User: The target is the kinase domain of a Kinase OspG kinase domain-containing protein from unclassified Symbiopectobacterium.

Target sequence: MDTITLMKPDFPEHKVDFNVGKLIGEGTNGEVFIDADDNAYLIKIYLENEGESVAEVAKHEAEVFRRYYGEDAAMHLVDEEGVSYVRMYKIPGETLSSLPPGSLPNNAEEKFVDMFERLNKLGIMHNDLHSENVLWDSRSQSFFPIDINNIKEKFFNSDINEKIAINNYDQRNWASVLQCIAQKKSAITS

Starting minibinder: DDDEEEEEEEFEELLEELAEYFRYYFPGSSDRVVRLFVSMARDYGRGDPEFIEQYIGFFEYLKEAR

Modelled complex:
């Protein structure tokens, strides 16, 4: 468990200490830890990535997370060395990929469409919706997206070859998710 | 003009073909799932038939690989 001192980029004089706990996973752009003092939250540290501003990536992920989960759901923070973090709600549920057979209802595809329609209404083009980035919460009977990206501006500003590459990746994720849902609806694995 | 109208008509026809390919590949899918998939293709394609042809080509590849 490590203590880190973080501040909002707009309020660098207001420093707050956080205790980071267990590593619980890896996201697209960094590592995710539980907030040791409040397990309702996660803290993601953003590692350097070629060709992209880490701070802009963190800021955008926090903004998109807040768009989906609410104004209080995420906060972009920095340390004194300029390393970016996002502190965010821990979303309930289990990854679609980890669900046991027979754990999904017969209408699970409609539940996935509900989630995807909400993303669309919010103007979010999440191009990385594979079965490890979608959670199922049995209590609410709902799917929830995690590791949310929004590539809408990038996609429409891309040339045709890049648009095709993005589309092909998205189609593979679609197929994988629908197949995974079908498998998890059945008590018999196929 | 005639070229724009013909291209728009081709785009809409290709979207209908895409829906048929989707139902073939995912035969248990509800109308709502199919409509969502097609609406995404429409939004992404922005009237360009070549873009929809890429979607169809992918399904034809998957069909042959099955």
């Amino acid at each position: 468990m490590d203590t880190i001192t973080l501040m909002k980029p707009d309020f660098p004089e207001h420093k707050v200490d956080f205790n980071v706990g267990k590593l619980i996973g890896e996201g697209t752009n960094g590592e995710v830890f539980i907030d040791a003092d409040d397990n309702a939250y996660l803290i993601k540290i953003y590692l350097e990535n070629e060709g992209e501003s880490v701070a802009e990536v963190a800021k955008h992920e926090a903004e998109v997370f807040r768009r989906y989960y609410g104004e209080d759901a995420a906060m972009h923070l920095v340390d004194e060395e300029g390393v970016s973090y996002v502190r965010m709600y821990k979303i309930p549920g289990e990854t679609l990929s980890s669900l046991p057979p027979g754990s999904l209802p017969n209408n699970a595809e409609e539940k996935f469409v509900d989630m995807f329609e909400r993303l669309n209404k919010l103007g979010i083009m999440h191009n990385d919706l594979h079965s490890e980035n979608v959670l199922w919460d049995s209590r609410s009977q709902s799917f929830f997206p995690i590791d949310i990206n929004n590539i809408k501006e990038k996609f429409f500003n891309s040339d045709i070859n890049e648009k095709i590459a993005i589309n092909n990746y998205d189609q593979r994720n679609w197929a994988s998710v629908l197949q995974c849902i079908a498998q998890k609806k059945s008590a018999i694995t196929s | 003009d005639d070229d724009e109208e013909e291209e728009e008509e081709e785009f809409e026809e290709l979207l209908e073909e895409l829906a048929e390919y989707f139902r073939y590949y995912f035969p248990g899918s509800s109308d709502r799932v199919v409509r969502l998939f097609v609406s995404m293709a429409r939004d992404y394609g922005r009237g360009d038939p070549e873009f929809i042809e890429q979607y169809i080509g992918f399904f034809e590849y998957l069909k042959e690989a099955r």

Expert: All structures and effects described here come from a prediction model, and real binding may differ.

User: What happens if the binder changes Y to W at position 25 and F to N at position 51?

Expert: This mutant ranks lower, so the starting design remains the parent. Y25, in the first helix, has no steady target contact, while F51, in the third, rests against the target's F155, K163 and N167. A small polar side chain may fill that space poorly, but the mutant has no reliable pose, and either change could be responsible.

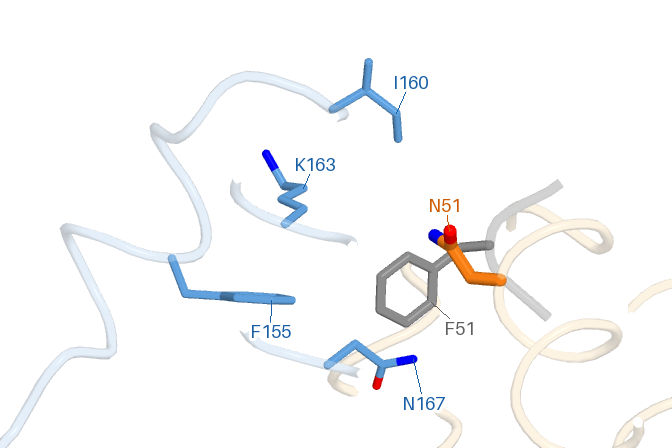
F to N at position 51 near the target's F155, K163 and N167, with the old side chain gray, the new one orange and target residues blue. Here and below, any dashes link polar atoms that lie close in one sampled model; the description keeps to bonds found in a majority of the models.

User: What about Y to F at position 55?

Expert: The ranking is about level, and the parent stays. Y55, in the third helix, hydrogen-bonds to the target's N167 and lies against N167 and Q171. Phenylalanine keeps the ring without the hydroxyl, so the ring may matter more here, though the mutant's placement is uncertain.

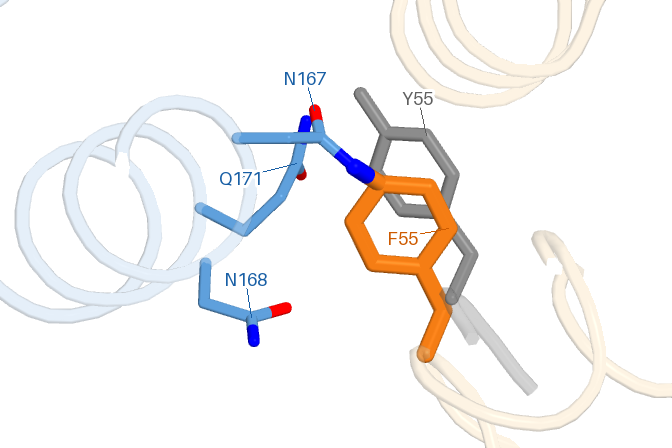
Y to F at position 55, beside the target's N167, N168 and Q171.

User: And S to R at position 30, with L to R at position 36?

Expert: The pair is predicted to diminish binding and is dropped. The binder's loop residue S30 hydrogen-bonds to the target's E110, and L36, in the second helix, covers the target's V113 and F116. Arginine plausibly suits that greasy patch badly, but no dependable pose emerges, and the two effects cannot be separated.

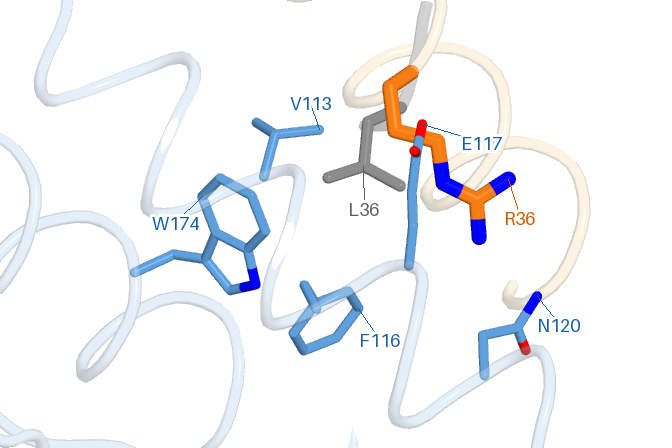
L to R at position 36, with the target's V113, F116 and W174.

User: How does M to N at position 40 fare?

Expert: It ranks far higher and becomes the parent. M40, in the second helix, leans on the target's F116 and W174, whereas N40 hydrogen-bonds to the target's N120. A short amide seems well matched to this polar partner at the edge of an aromatic patch.

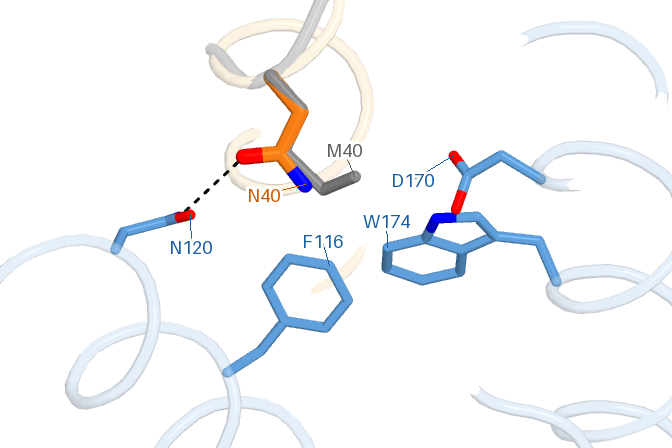
M to N at position 40, among the target's F116, N120, D170 and W174.

User: Suppose we change D to A at position 48 and Y to F at position 55?

Expert: Predicted binding falls sharply, and neither change is kept. The binder's D48 sits in a loop with no steady target contact, and F55 cannot make the tyrosine's hydrogen bond to the target's N167. The mutant cannot be placed with confidence. F55 alone makes little difference in the starting design, but that is another background, so the blame cannot be pinned on A48.

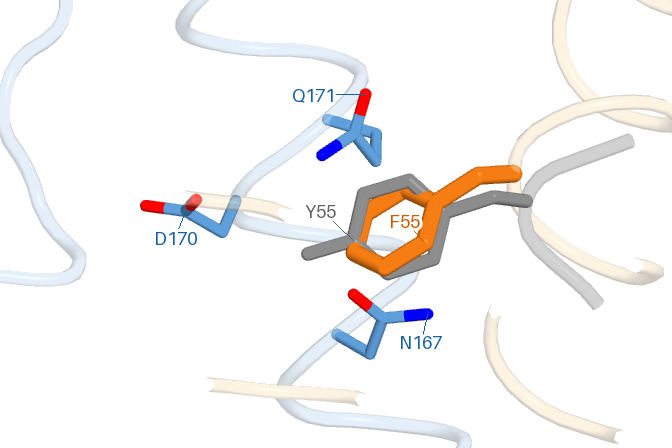
Y to F at position 55, near the target's N167, D170 and Q171.

User: What do R to I at position 32 and Y to F at position 44 do?

Expert: They rank much lower, leaving the parent in place. In the second helix, R32 forms salt bridges with the target's E110, D114 and E117; I32 cannot, and touches E109 and L178 instead. F44 still meets the target's M125 but trades F155 for F156 and K163. The whole binder shifts, and despite new contacts elsewhere, its F22 and F26 lose the target's L178. Losing the charge pairing is a plausible cause, though it is not isolated.

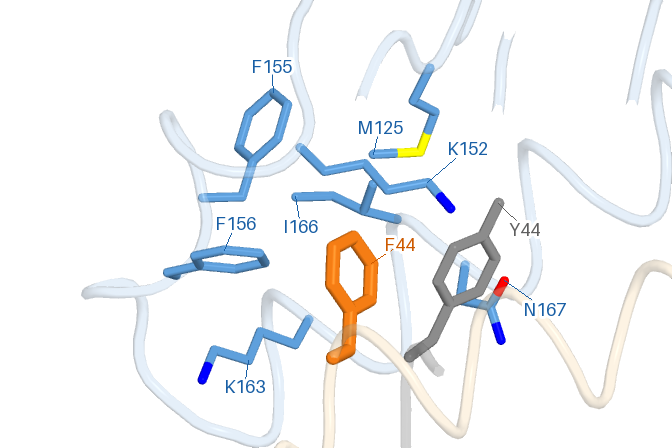
Y to F at position 44, with the target's M125, F155, F156 and K163.

User: How about N to F at position 40 and F to T at position 51?

Expert: A large loss of binding is predicted, so both are discarded. F40 cannot reproduce the hydrogen bond to the target's N120, and T51 is much smaller than the ring that contacts the target's F155, K163 and N167. Either could hurt, and the pose is too uncertain to say more.

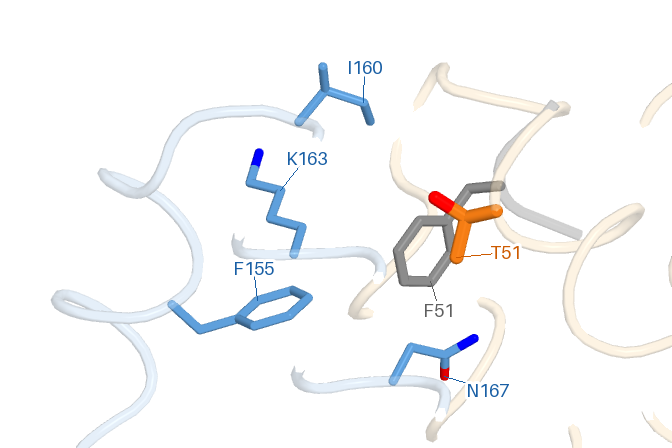
F to T at position 51, laid onto the parent's pose near the target's F155, K163 and N167.

User: And R to I at position 32, with F to M at position 37?

Expert: This mutant ranks far below the parent and is set aside. It removes the salt bridges of the binder's R32, along with the second-helix ring that touches the target's W174. No trustworthy pose is found. Both mutants with I32 fare badly, which suggests the acidic patch wants a positive partner, although each carries another change.

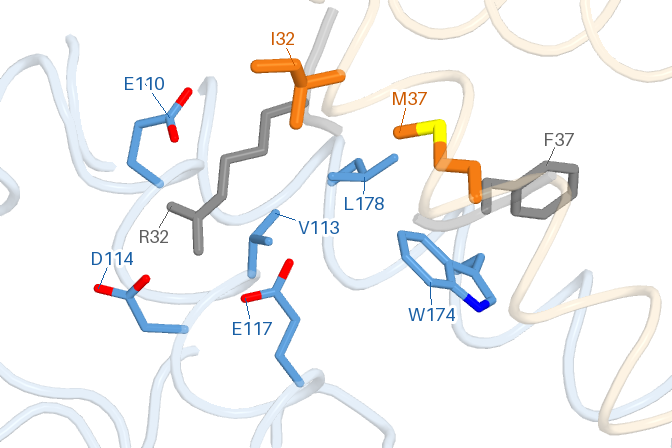
R to I at position 32 and F to M at position 37, laid onto the parent's pose near the target's E110, D114, E117 and W174.

User: What does Y to L at position 44 do by itself?

Expert: It is predicted to diminish binding, and Y44 stays. Leucine keeps the target's M125 and F155 and adds F156. However, the binder's N40 swaps its hydrogen bond to N120 for contact with F116, and the binder's F51 loses K163. Tyrosine may help hold these neighbors in position.

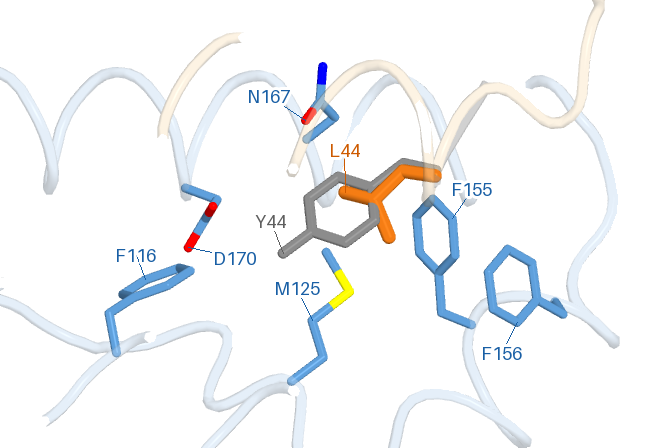
Y to L at position 44, against the target's M125, F155 and F156.

User: What about F to I at position 51?

Expert: The ranking drops steeply, so F51 is retained. Isoleucine is also hydrophobic, but it is shorter and branched, and the mutant has no convincing pose. As the only change here, it suggests that spanning the target's F155, K163 and N167 takes a broad ring, consistent with the N51 and T51 mutants.

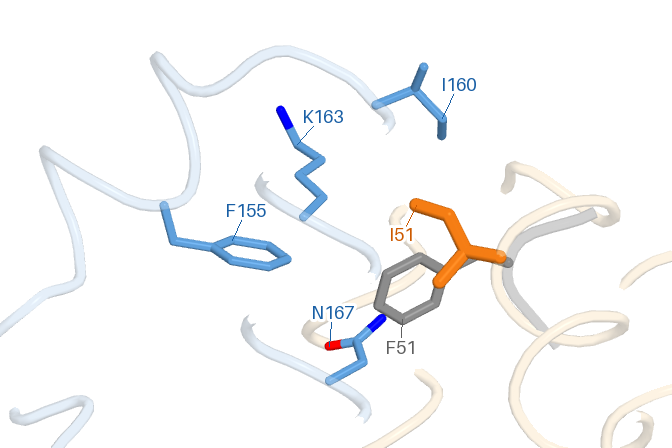
F to I at position 51, near the target's F155, I160, K163 and N167.

User: What comes of Q to N at position 54 and F to W at position 59?

Expert: Together they are predicted to boost binding, giving a new parent. Both lie in the third helix. N54 keeps the contact with the target's I164, which the binder's F51 now reaches too. F59 only grazes the target's Q171, whereas W59 hydrogen-bonds to it and rests on A175. The larger ring and its NH offer a likely explanation, but neither change is tested alone.

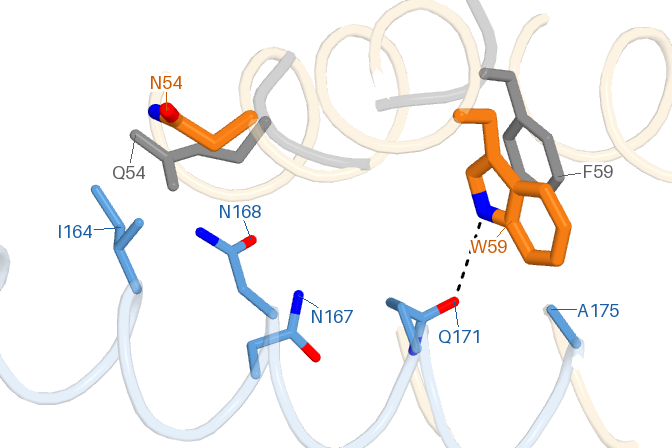
Q to N at position 54 and F to W at position 59, with the target's I164, Q171 and A175.

User: And N to D at position 54?

Expert: That ranks much lower, and N54 stays. Aspartate has nearly the same shape, but it is charged and lacks the amide's hydrogen-bond donor. A charge beside the target's hydrophobic I164 may be costly where neutral glutamine and asparagine both fit, though no firm pose supports this.

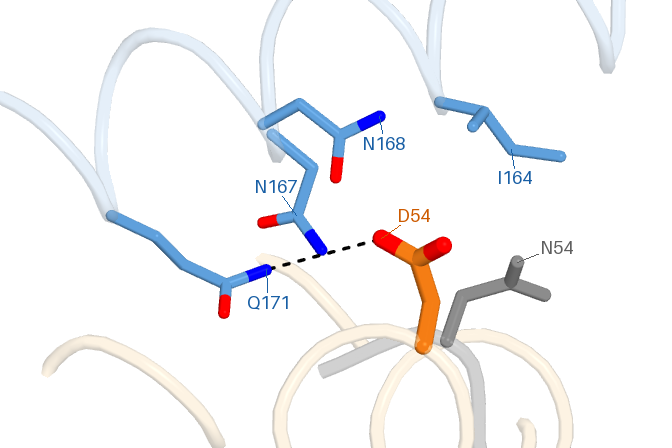
N to D at position 54, near the target's I164, N167 and N168.

User: How do L to I at position 36 and N to Q at position 40 compare?

Expert: They are predicted to diminish binding greatly and are not carried forward. I36 keeps the target's V113 but exchanges F116 and W174 for E117. The longer Q40 touches F116 and W174 and hydrogen-bonds to D170 and W174, yet loses N120. The binder's R32 also slips off V113. Exact shape and reach seem to matter more than added hydrogen bonds, though either change could be the cause.

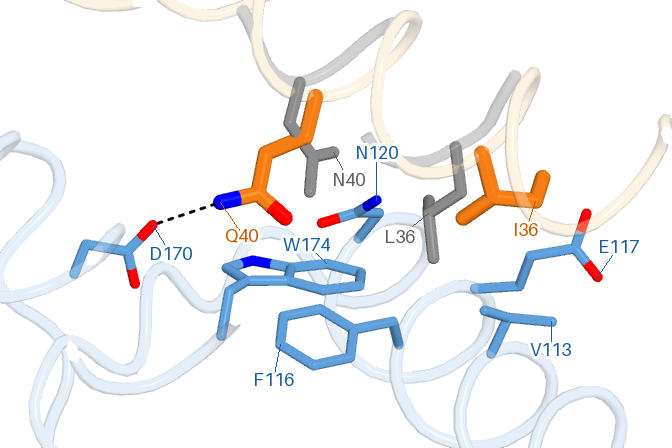
L to I at position 36 and N to Q at position 40, with the target's V113, F116, N120, D170 and W174.

User: What about E to R at position 50 and F to V at position 58?

Expert: This mutant ranks higher and takes over as parent. Both sites are in the third helix, and neither E50 nor R50 contacts the target steadily. F58 lies against the target's N168, Q171 and R172, while V58 keeps only N168. Elsewhere, the binder's Y25 gains contact with Q179, and its Y55 loses the hydrogen bond to N167. These contacts do not clearly explain the gain, and neither change can claim it alone.

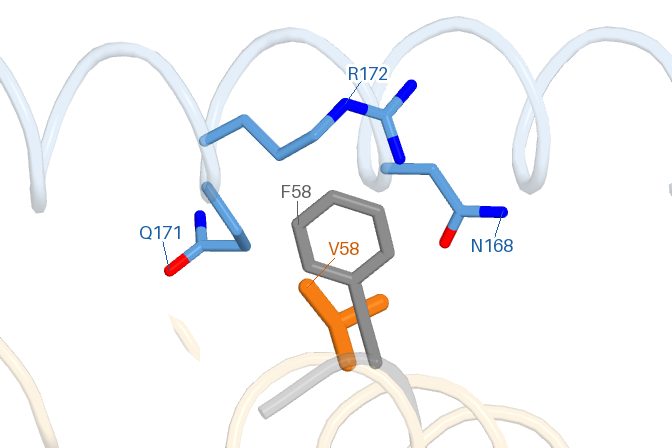
F to V at position 58, beside the target's N168, Q171 and R172.

User: And E to R at position 13, with A to T at position 41?

Expert: The result ranks far lower, so the parent stands. Neither E13, in the first helix, nor A41, in the second, has a steady target contact, and the mutant's pose is unreliable. Contacts offer no explanation; the binder's own fold might be disturbed.

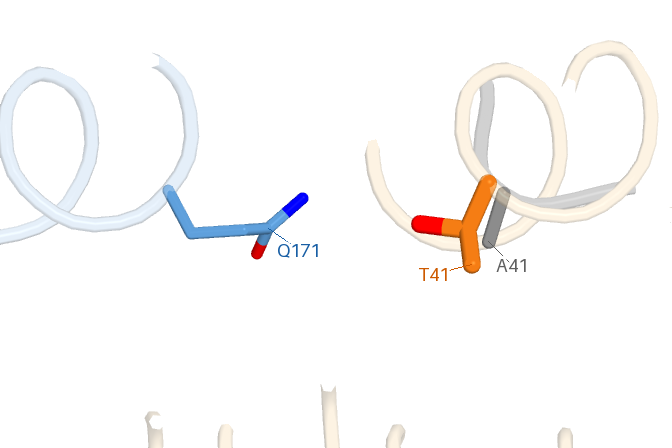
A to T at position 41, shown with the target's Q171.

User: What happens with R to K at position 32 and F to N at position 51?

Expert: Predicted binding drops heavily, and both are rejected. Besides its salt bridges, R32 hydrogen-bonds to the backbone of the target's E110. Lysine keeps the charge but offers fewer ways to bond. N51 also removes the ring lying on the target's F155, K163, I164 and N167, so, with no settled pose, lysine's own effect remains unknown.

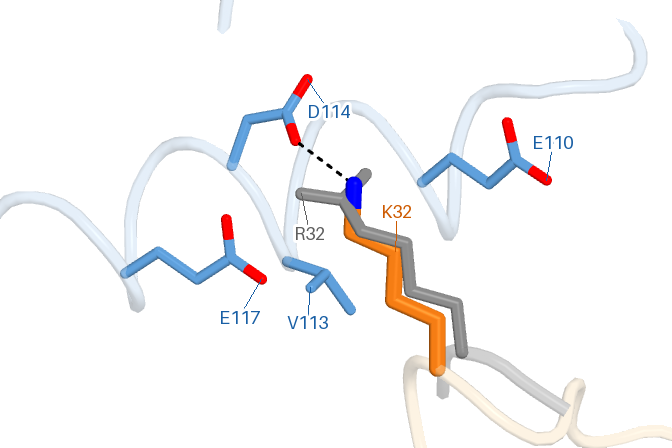
R to K at position 32, near the target's E110, V113, D114 and E117.

User: Which design is best overall?

Expert: The one carrying N40, R50, N54, V58 and W59. It ranks far higher than the start, and its interface is predicted with confidence.

Final sequence: DDDEEEEEEEFEELLEELAEYFRYYFPGSSDRVVRLFVSNARDYGRGDPRFIENYIGVWEYLKEAR

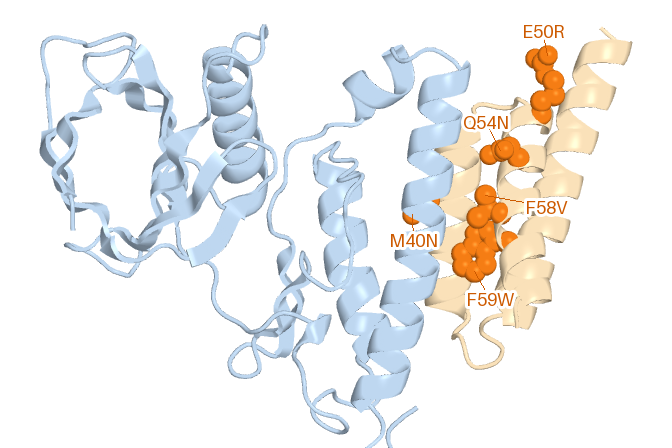
The final complex, with the target pale blue, the binder pale orange and side chains that differ from the start as orange spheres.

User: So what does this target want from a binder?

Expert: The predictions favor a short amide at binder position 40 for the target's N120, an aromatic ring at 51 across F155, K163, I164 and N167, tyrosine at 44 on M125 and F155, and a neutral amide at 54 beside I164 and N168.

With evidence only from paired changes, they also favor arginine at 32 for the target's E110, D114 and E117, leucine at 36 on V113, F116 and W174, and tryptophan at 59 for Q171 and A175. Binder rings at 22, 25 and 26 cover the target's A175, L178 and Q179, while F37 meets W174 and Y55 meets N167 and Q171.

The clearest things to avoid are a smaller side chain at 51, aspartate at 54 and leucine at 44. Removing the charge at 32, adding one at 36 or lengthening 40 also looks risky, and even positions with no steady target contact are not necessarily free to change.